# A helical minibinder against archaeal ribosomal protein uL13

The surface that the binder covered on the archaeal large ribosomal subunit protein uL13 comprised a helix, a short stretch of strand and the neighbouring loops. It mixed positively charged lysines and arginines with histidines, prolines and leucines.

Target sequence: MLIIDAENAVTGRLATYVAKELLKGEEVHVINAEKAIISGEKRYTENKYKEKRDLKNKQDPERSPKYPRLPHLFVKKIIKGMLPRKKASGRAALKRLRVHSGNPLGKEGKKIEGVIASEMLRKYITIEELCKKLGWRGL

Starting design, a minibinder of 72 residues: MKREELILLIVTQKEDIDELKEEFEEAYYEAGKNGKNPKDYEYIEYQYKKFNKRAEELLSKLDKLEEELKKQ

Predicted structure:
Amino acid sequence: MLIIDAENAVTGRLATYVAKELLKGEEVHVINAEKAIISGEKRYTENKYKEKRDLKNKQDPERSPKYPRLPHLFVKKIIKGMLPRKKASGRAALKRLRVHSGNPLGKEGKKIEGVIASEMLRKYITIEELCKKLGWRGL
Amino acid sequence: MKREELILLIVTQKEDIDELKEEFEEAYYEAGKNGKNPKDYEYIEYQYKKFNKRAEELLSKLDKLEEELKKQ
Repeated sequence: MLIIDAENAVTGRLATYVAKELLKGEEVHVINAEKAIISGEKRYTENKYKEKRDLKNKQDPERSPKYPRLPHLFVKKIIKGMLPRKKASGRAALKRLRVHSGNPLGKEGKKIEGVIASEMLRKYITIEELCKKLGWRGL
Repeated sequence: MKREELILLIVTQKEDIDELKEEFEEAYYEAGKNGKNPKDYEYIEYQYKKFNKRAEELLSKLDKLEEELKKQ
């Protein structure tokens, strides 16, 4: 069982790393999902994910599944998108994944070098902040 | 089962219910797209609303149970 701390993790890099470990057969728990980040201009990222929700609902609400407003589902969806879910191996890998807001395990997670954002990174938004803009009440 | 293990079980059950709500919502939107009969869409919408109401009731009960375990 691998416990990964998502705090300050760049979500795309985190998802790639987690997907790779899952495909090896590892059981993976991601904690502090709300504290992961997406790099880039904050307002651009907010508008991007809000636009995807609002435009799909307005243009074709029957075809526009809501983008998750819950951090654990948001991060899980990104990881799920990196798995070969058409194959049994990808579906089995997804079953080995748990994503949590906060730390319900009460155990220290590993921070992954190369996934954690540089201290020099200036433009980013946390999953927490993004999800609140999408309608999440918070922890 | 230990108290901490019960709390974790409750949290993961809430996470699973959240995910089921998301999956049903996606299925509801997809059914609307493929619906050929207005009554079929109305039936699916009724079931979706019914599911959400019952899911929220279950989440509320799990919240109460979690709170009680944390007080001990």

All structures and changes in binding described here were computed, and none was measured. Each round applied its changes to the best design so far and was compared with it.

## The face of the first helix

The starting binder met the target through its first helix. Its Leu8 and Val11 lay against the target loop around Pro104, while Thr12, Glu15 and Asp16 gathered at target Arg98. Further along, binder Glu19, Glu25 and Glu26 formed salt bridges with target Lys76, Lys66 and Lys77, respectively.

Round 1 introduced T12R/E30G, and predicted binding was reduced. Binder Thr12 had rested against target Arg98 and made a backbone hydrogen bond to it, whereas Glu30 had no stable contact. The variant could not be placed reliably and was dropped. Arginine may have been repelled by Arg98, or glycine may have destabilised the helix.

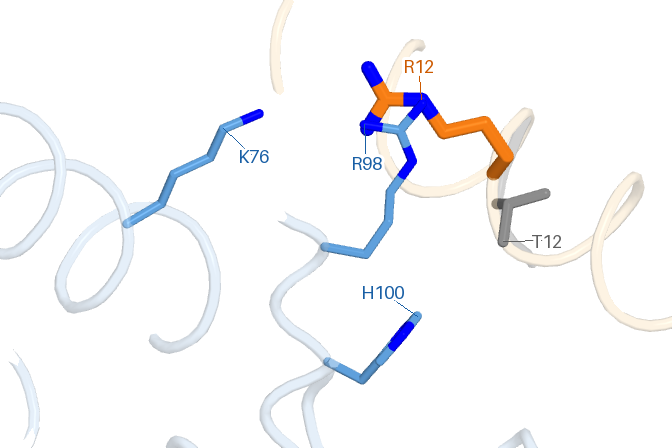
T12R is shown near target Lys76, Arg98 and His100, with the old side chain gray, the new one orange and target residues blue. These views use one predicted model apiece and draw its polar contacts as dashes; the text goes by what most predictions agree on, which may be fewer bonds.

L8M/V11A, in round 2, also gave weaker predicted binding. Binder Leu8 had covered target Pro104 and Leu105, with Val11 joining it at Pro104. The discarded variant had no dependable docking position, but a more flexible methionine and a smaller alanine plausibly fitted this nonpolar patch less snugly.

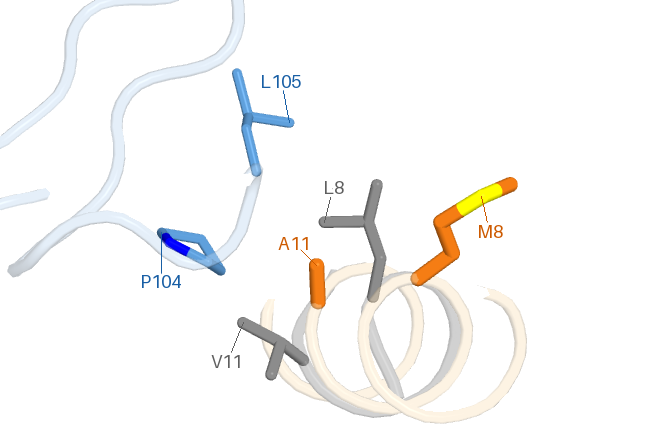
L8M/V11A is overlaid on the earlier design's pose beside target Pro104 and Leu105.

With E22M/G32S/Y41W in round 3, predicted binding was essentially unchanged. Binder Met22 settled against target Pro68 and Leu73, which Glu22 had only grazed, while Ser32 stayed out of contact. The binder shifted, and on its second helix Trp41 met target Arg63 and Glu45 formed a salt bridge with it. These added contacts brought no evident benefit, and the changes were not kept.

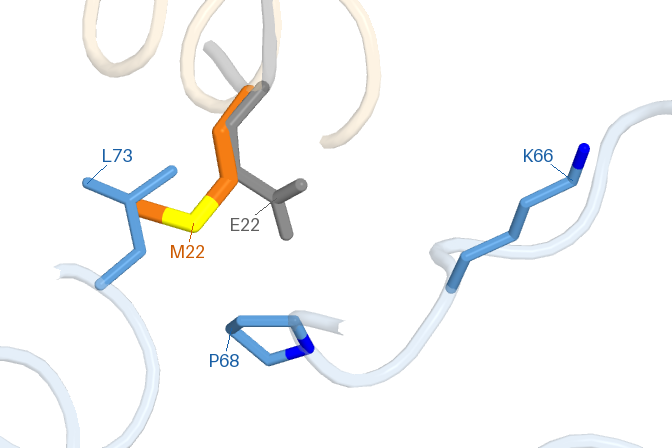
E22M is shown with target Lys66, Pro68 and Leu73.

Round 4 tested E25S/E30R, which improved predicted binding and was carried forward. Binder Ser25 gave up the packing and salt bridge that Glu25 had made with target Lys66, and Arg30 made only a glancing contact with target Glu62. A positive charge may have suited that acidic neighbour, but the binder also moved, and the contacts did not readily explain the gain.

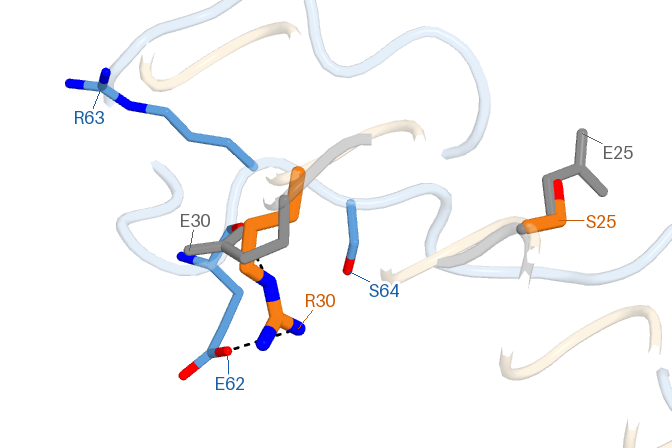
E25S/E30R is shown with target Glu62, Arg63 and Ser64, with the old binder overlaid on the new pose.

In round 5, E4Q/V11T left predicted binding about the same and was not retained. Neither residue at binder position 4 engaged the target steadily. Thr11 lay against target Pro104 as valine had, suggesting that a similarly sized, branched side chain could serve there despite its hydroxyl group.

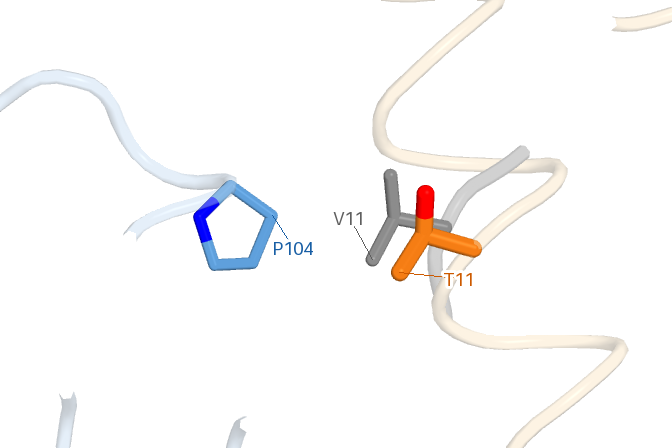
V11T is shown beside target Pro104.

## The central helix contacts and adjoining loop

After E19D/Y29F in round 6, predicted binding was weaker, and the pair was set aside. Binder Asp19 kept the salt bridge to target Lys76 but lost Glu19's contact with Leu73. Phe29 lay against target Arg63, whereas Tyr29 had met Ser64. Binder Asp18 picked up Leu73 and Glu26 paired with target Lys77, apparently without offsetting the shorter reach at position 19 or the missing hydroxyl at 29.

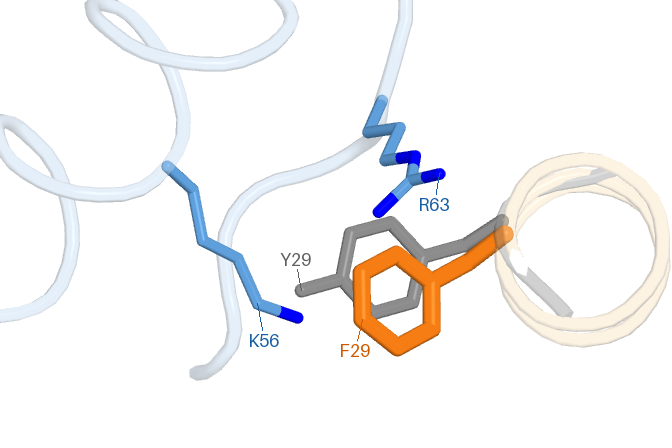
Y29F is shown near target Lys56 and Arg63, with the old binder superimposed on the new pose.

Round 7 combined T12D/E19F/R30F and sharply reduced predicted binding. The rejected variant had no trustworthy placement. Phenylalanine could not have preserved binder Glu19's salt bridge to target Lys76, although disturbing Thr12 at target Arg98, or Arg30 near target Glu62, may also have contributed.

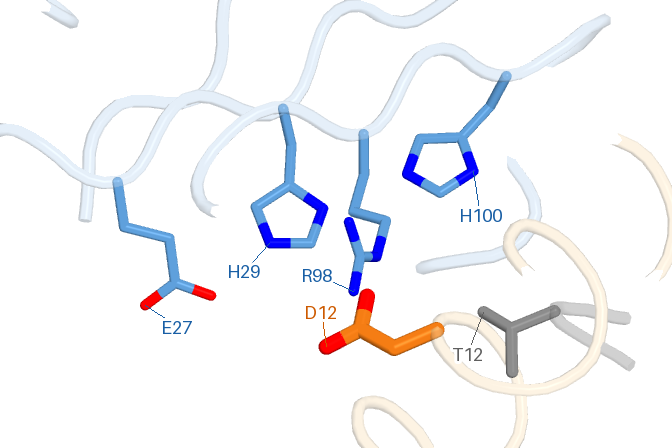
T12D is shown with target Glu27, His29, Arg98 and His100.

D18E/E22Y followed in round 8; predicted binding was stronger, and this became the best design so far. Binder Glu18 kept the contact with target Leu70 and the hydrogen bond to His72, though it no longer rested against that histidine. Tyr22 spanned target Tyr67 and Pro68, where Glu22 had reached only the proline. Binder Glu19 also gained packing against target Lys76, and Glu26 a salt bridge to Lys77. The broad aromatic ring probably suited the loop, but neither change was tested alone.

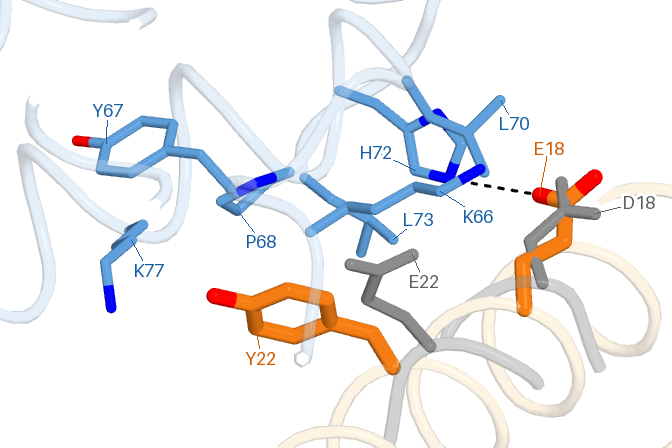
D18E/E22Y is shown among target residues including Tyr67, Pro68, Leu70 and His72.

Round 9 made Y22I/E26D/Y48F, and predicted binding was much weaker, so the previous design stood. Binder Tyr22 had covered target Tyr67 and Pro68, Glu26 had engaged Pro65 and Lys77, and Tyr48 had no steady partner. No reliable complex emerged. Replacing the flat ring with a shorter, branched isoleucine was a plausible cause, as was aspartate's lower tendency to form a helix.

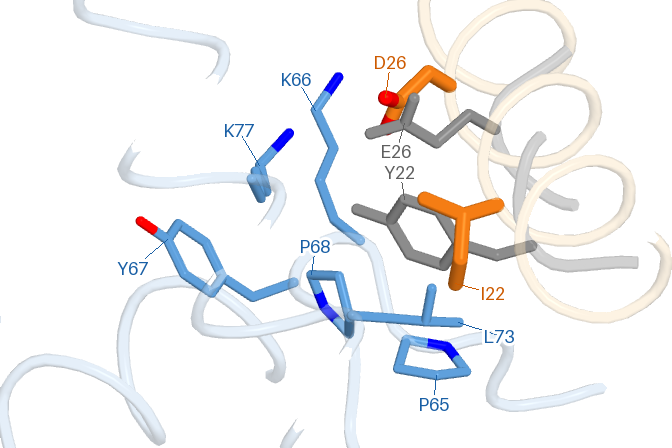
Y22I/E26D is shown with the target loop from Pro65 to Pro68, along with Leu73 and Lys77.

In round 10, S25E/Y29D/P38K improved predicted binding and was adopted. The restored binder Glu25 and the new Asp29 both formed salt bridges with target Lys66, and as the binder shifted, Tyr22 hydrogen-bonded to that lysine's backbone. Lost were Tyr29's packing along target Arg63 to Pro65 and binder Tyr41's contacts with Arg63. Binder Lys38 made no lasting contact. Charge pairing around Lys66 seemed to outweigh those losses, although no single change could be credited.

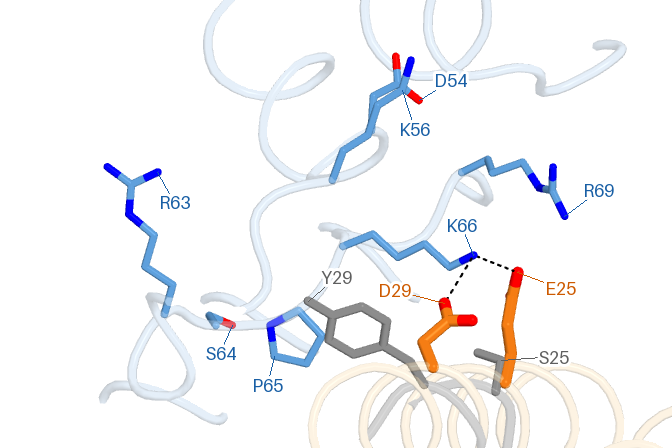
S25E/Y29D is shown with target residues including Arg63, Ser64, Pro65, Lys66 and Arg69.

## The basic patch around target Arg98 and Lys76

E15R/E19H/Y22I, in round 11, greatly reduced predicted binding and was discarded. Binder Glu15 had paired with target Arg98, Glu19 with Lys76, and Tyr22 had hydrogen-bonded to the Lys66 backbone and to Lys77. The new contacts could not be established, but removing these partners and bringing arginine to a basic patch probably spoiled the match.

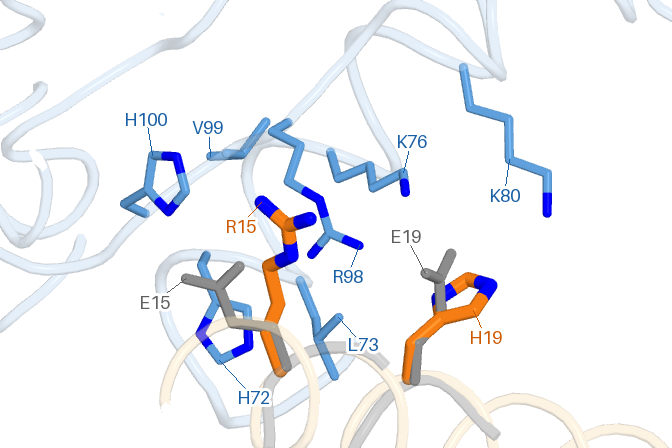
E15R/E19H is overlaid on the earlier design's pose near target His72, Leu73, Lys76, Arg98 and His100.

Round 12 brought V11N/E19I/E25D, with far weaker predicted binding and no credible bound arrangement; it was not kept. In the binder, asparagine put a polar amide where Val11 had met target Pro104, isoleucine removed the charge facing Lys76, and aspartate shortened the reach toward Lys66. Any of these could have mattered.

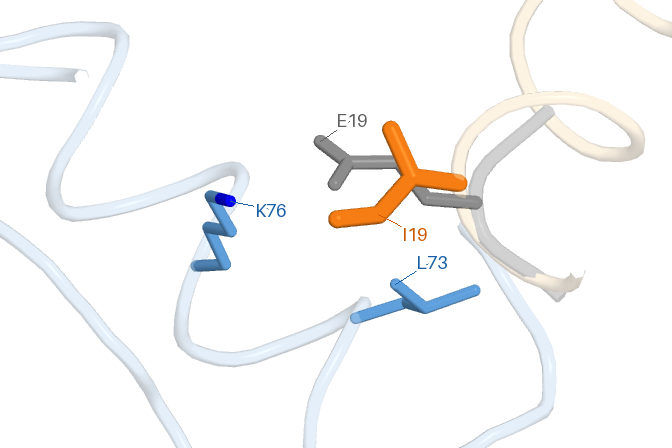
E19I is superimposed on the earlier design's pose beside target Leu73 and Lys76.

The single change E15K in round 13 was enough to reduce predicted binding severely. Binder Glu15 had nestled against target His72 and His100, hydrogen-bonding to His100 and forming a salt bridge with Arg98. The variant could not be positioned with confidence, but lysine presumably exchanged that attraction for repulsion. Glu15 was retained.

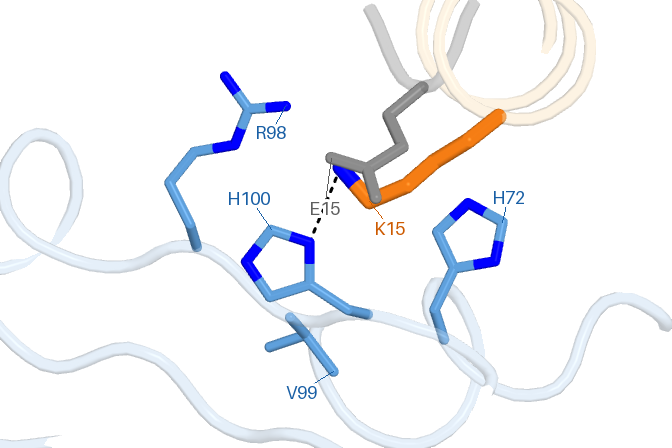
E15K is shown with target His72, Arg98, Val99 and His100.

## The flanking loops and the helix between them

Round 14 tested E26V alone, and predicted binding was stronger. Binder Glu26 had touched target Pro65 and paired with Lys77; Val26 leaned on Lys66 instead. Elsewhere, binder Glu25 gained a salt bridge to target Arg53, Arg30 met Pro61, and Lys33 met Lys56. Valine was carried forward. The small nonpolar side chain may have let this end of the helix settle against the loop, repaying the lost salt bridge.

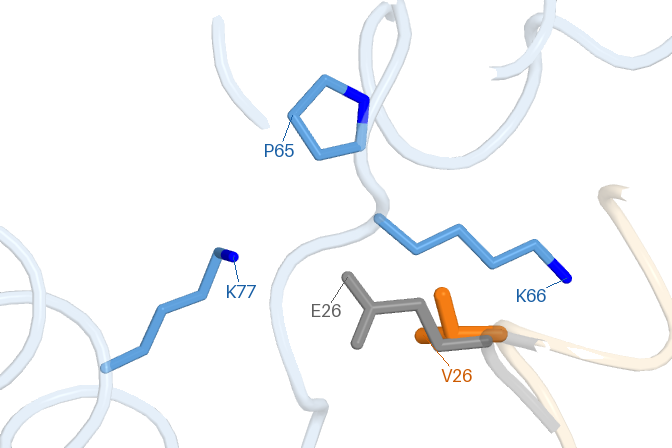
E26V is shown beside target Pro65, Lys66 and Lys77.

With E4Q/K33Y/L69I in round 15, predicted binding improved again, giving a new best design so far. Unlike Glu4, binder Gln4 hydrogen-bonded to the backbone of target Pro104 and lay against Leu105 and Gly106. Tyr33 only brushed target Lys58, giving up Lys33's contact with Lys56 and its hydrogen bond to the Leu55 backbone, while binder Ile69 stayed off the interface. Gln4 offered the most visible explanation, but E4Q had brought no gain in round 5, so any benefit probably depended on the surrounding design.

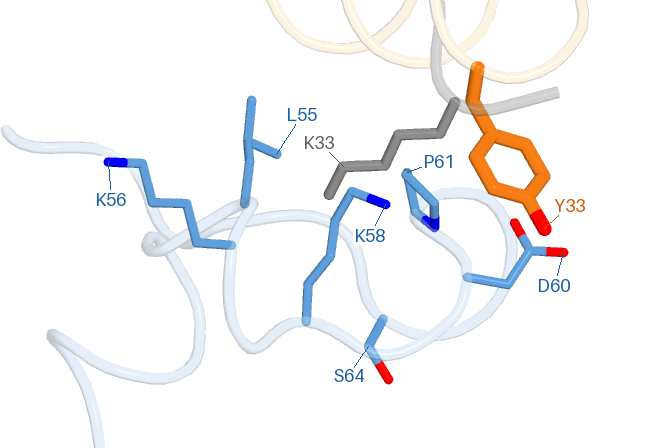
K33Y is shown near target residues including Leu55, Lys56 and Lys58.

Q4Y/E25Y made predicted binding much weaker in round 16 and was rejected. Binder Gln4 had held the target Pro104 loop, and Glu25 by then formed salt bridges with target Arg53, Lys66 and Arg69. The variant's placement was uncertain. Because serine had been acceptable at position 25 earlier, the loss may have reflected tyrosine's bulk at either site or a greater dependence on Glu25 in this design.

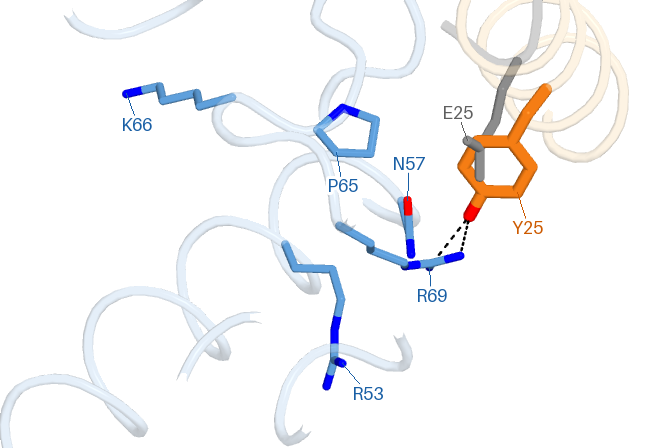
E25Y is shown with target Arg53, Asn57, Pro65, Lys66 and Arg69.

Round 17 introduced Q4S/E15S/D29Q, and predicted binding was greatly reduced. The variant, which found no reliable position, was dropped. It lacked the binder charges that had paired with target Arg98 and Lys66, and Ser4 may have been too short to reach the Pro104 backbone. The outcome agreed with a need for Glu15 without isolating it.

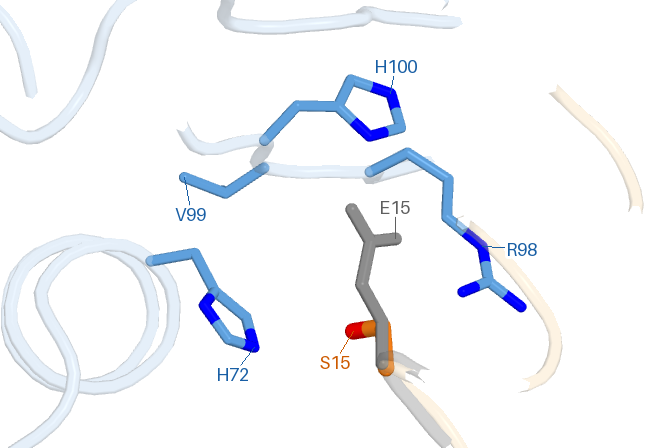
E15S is overlaid on the earlier design's pose with target His72, Arg98, Val99 and His100.

For I10V/E23D/G32I in round 18, predicted binding was effectively unaltered, and the best design so far stayed in place. None of these binder positions contacted the target consistently before or after, which probably explained their tolerance.

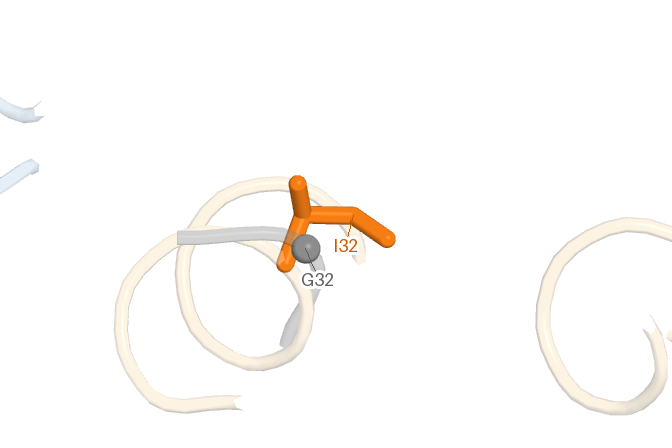
G32I is shown with no target residue close enough to be drawn.

In round 19, L8W/E19R/R30F gave far weaker predicted binding and was not adopted. Without a dependable model of the complex, the causes could only be inferred. Tryptophan may have crowded binder Leu8's site on target Pro104 and Leu105, and Arg19 reversed the charge facing Lys76. Phenylalanine replaced binder Arg30, which had rested on target Pro61 and hydrogen-bonded to the Glu62 backbone.

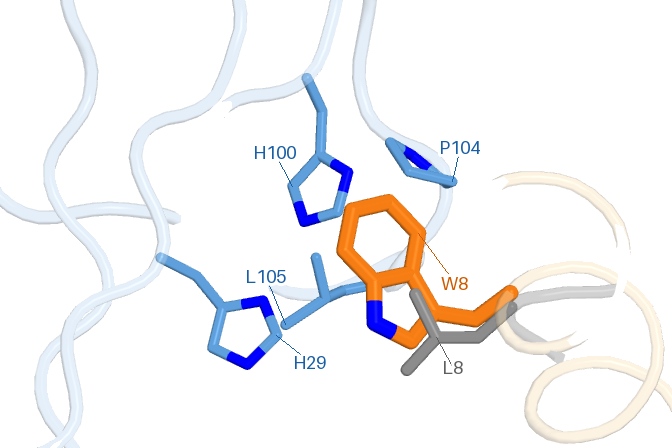
L8W is superimposed on the earlier design's pose near target His29, His100, Pro104 and Leu105.

## The interface as a whole

The best design overall came from round 15, and its predicted binding was far stronger than that of the start, with a confidently modelled interface. It carried E4Q/D18E/E22Y/E26V/Y29D/E30R/K33Y/P38K/L69I.

Final sequence: MKRQELILLIVTQKEDIEELKYEFEVAYDRAGYNGKNKKDYEYIEYQYKKFNKRAEELLSKLDKLEEEIKKQ

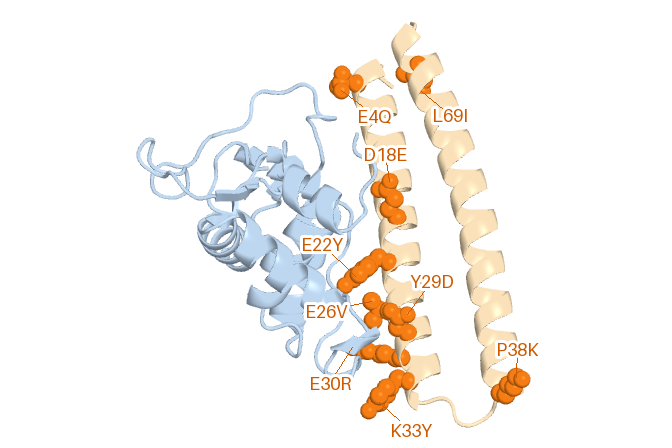
The whole final complex is shown with the target pale blue, the binder pale orange and side chains that differ from the start as orange spheres.

The predictions favored a helix that presented acidic side chains to the target's basic ones. Binder Glu15, facing target Arg98 and His100, had the most direct support, with Thr12 and Asp16 sharing that arginine. Glu19 at target Lys76 was also favored, although its replacements always came with other changes. Binder Glu25 and Asp29 around target Lys66, and Glu18 at His72, completed the acidic face.

Around these charges, the predictions favored moderately sized side chains against the target Pro104 loop, namely binder Leu8 and valine or threonine at 11, with Gln4 reaching the loop's backbone. They also favored binder Tyr22 over target Pro68, Arg30 beside Pro61 and Glu62, and valine at 26 even at the cost of a salt bridge. They disfavored a positive charge at binder position 15 and, on evidence from combined changes only, arginine or aspartate at 12, any tested replacement of Glu19, isoleucine at 22, and bulky aromatics at 4, 8, 25 or 30.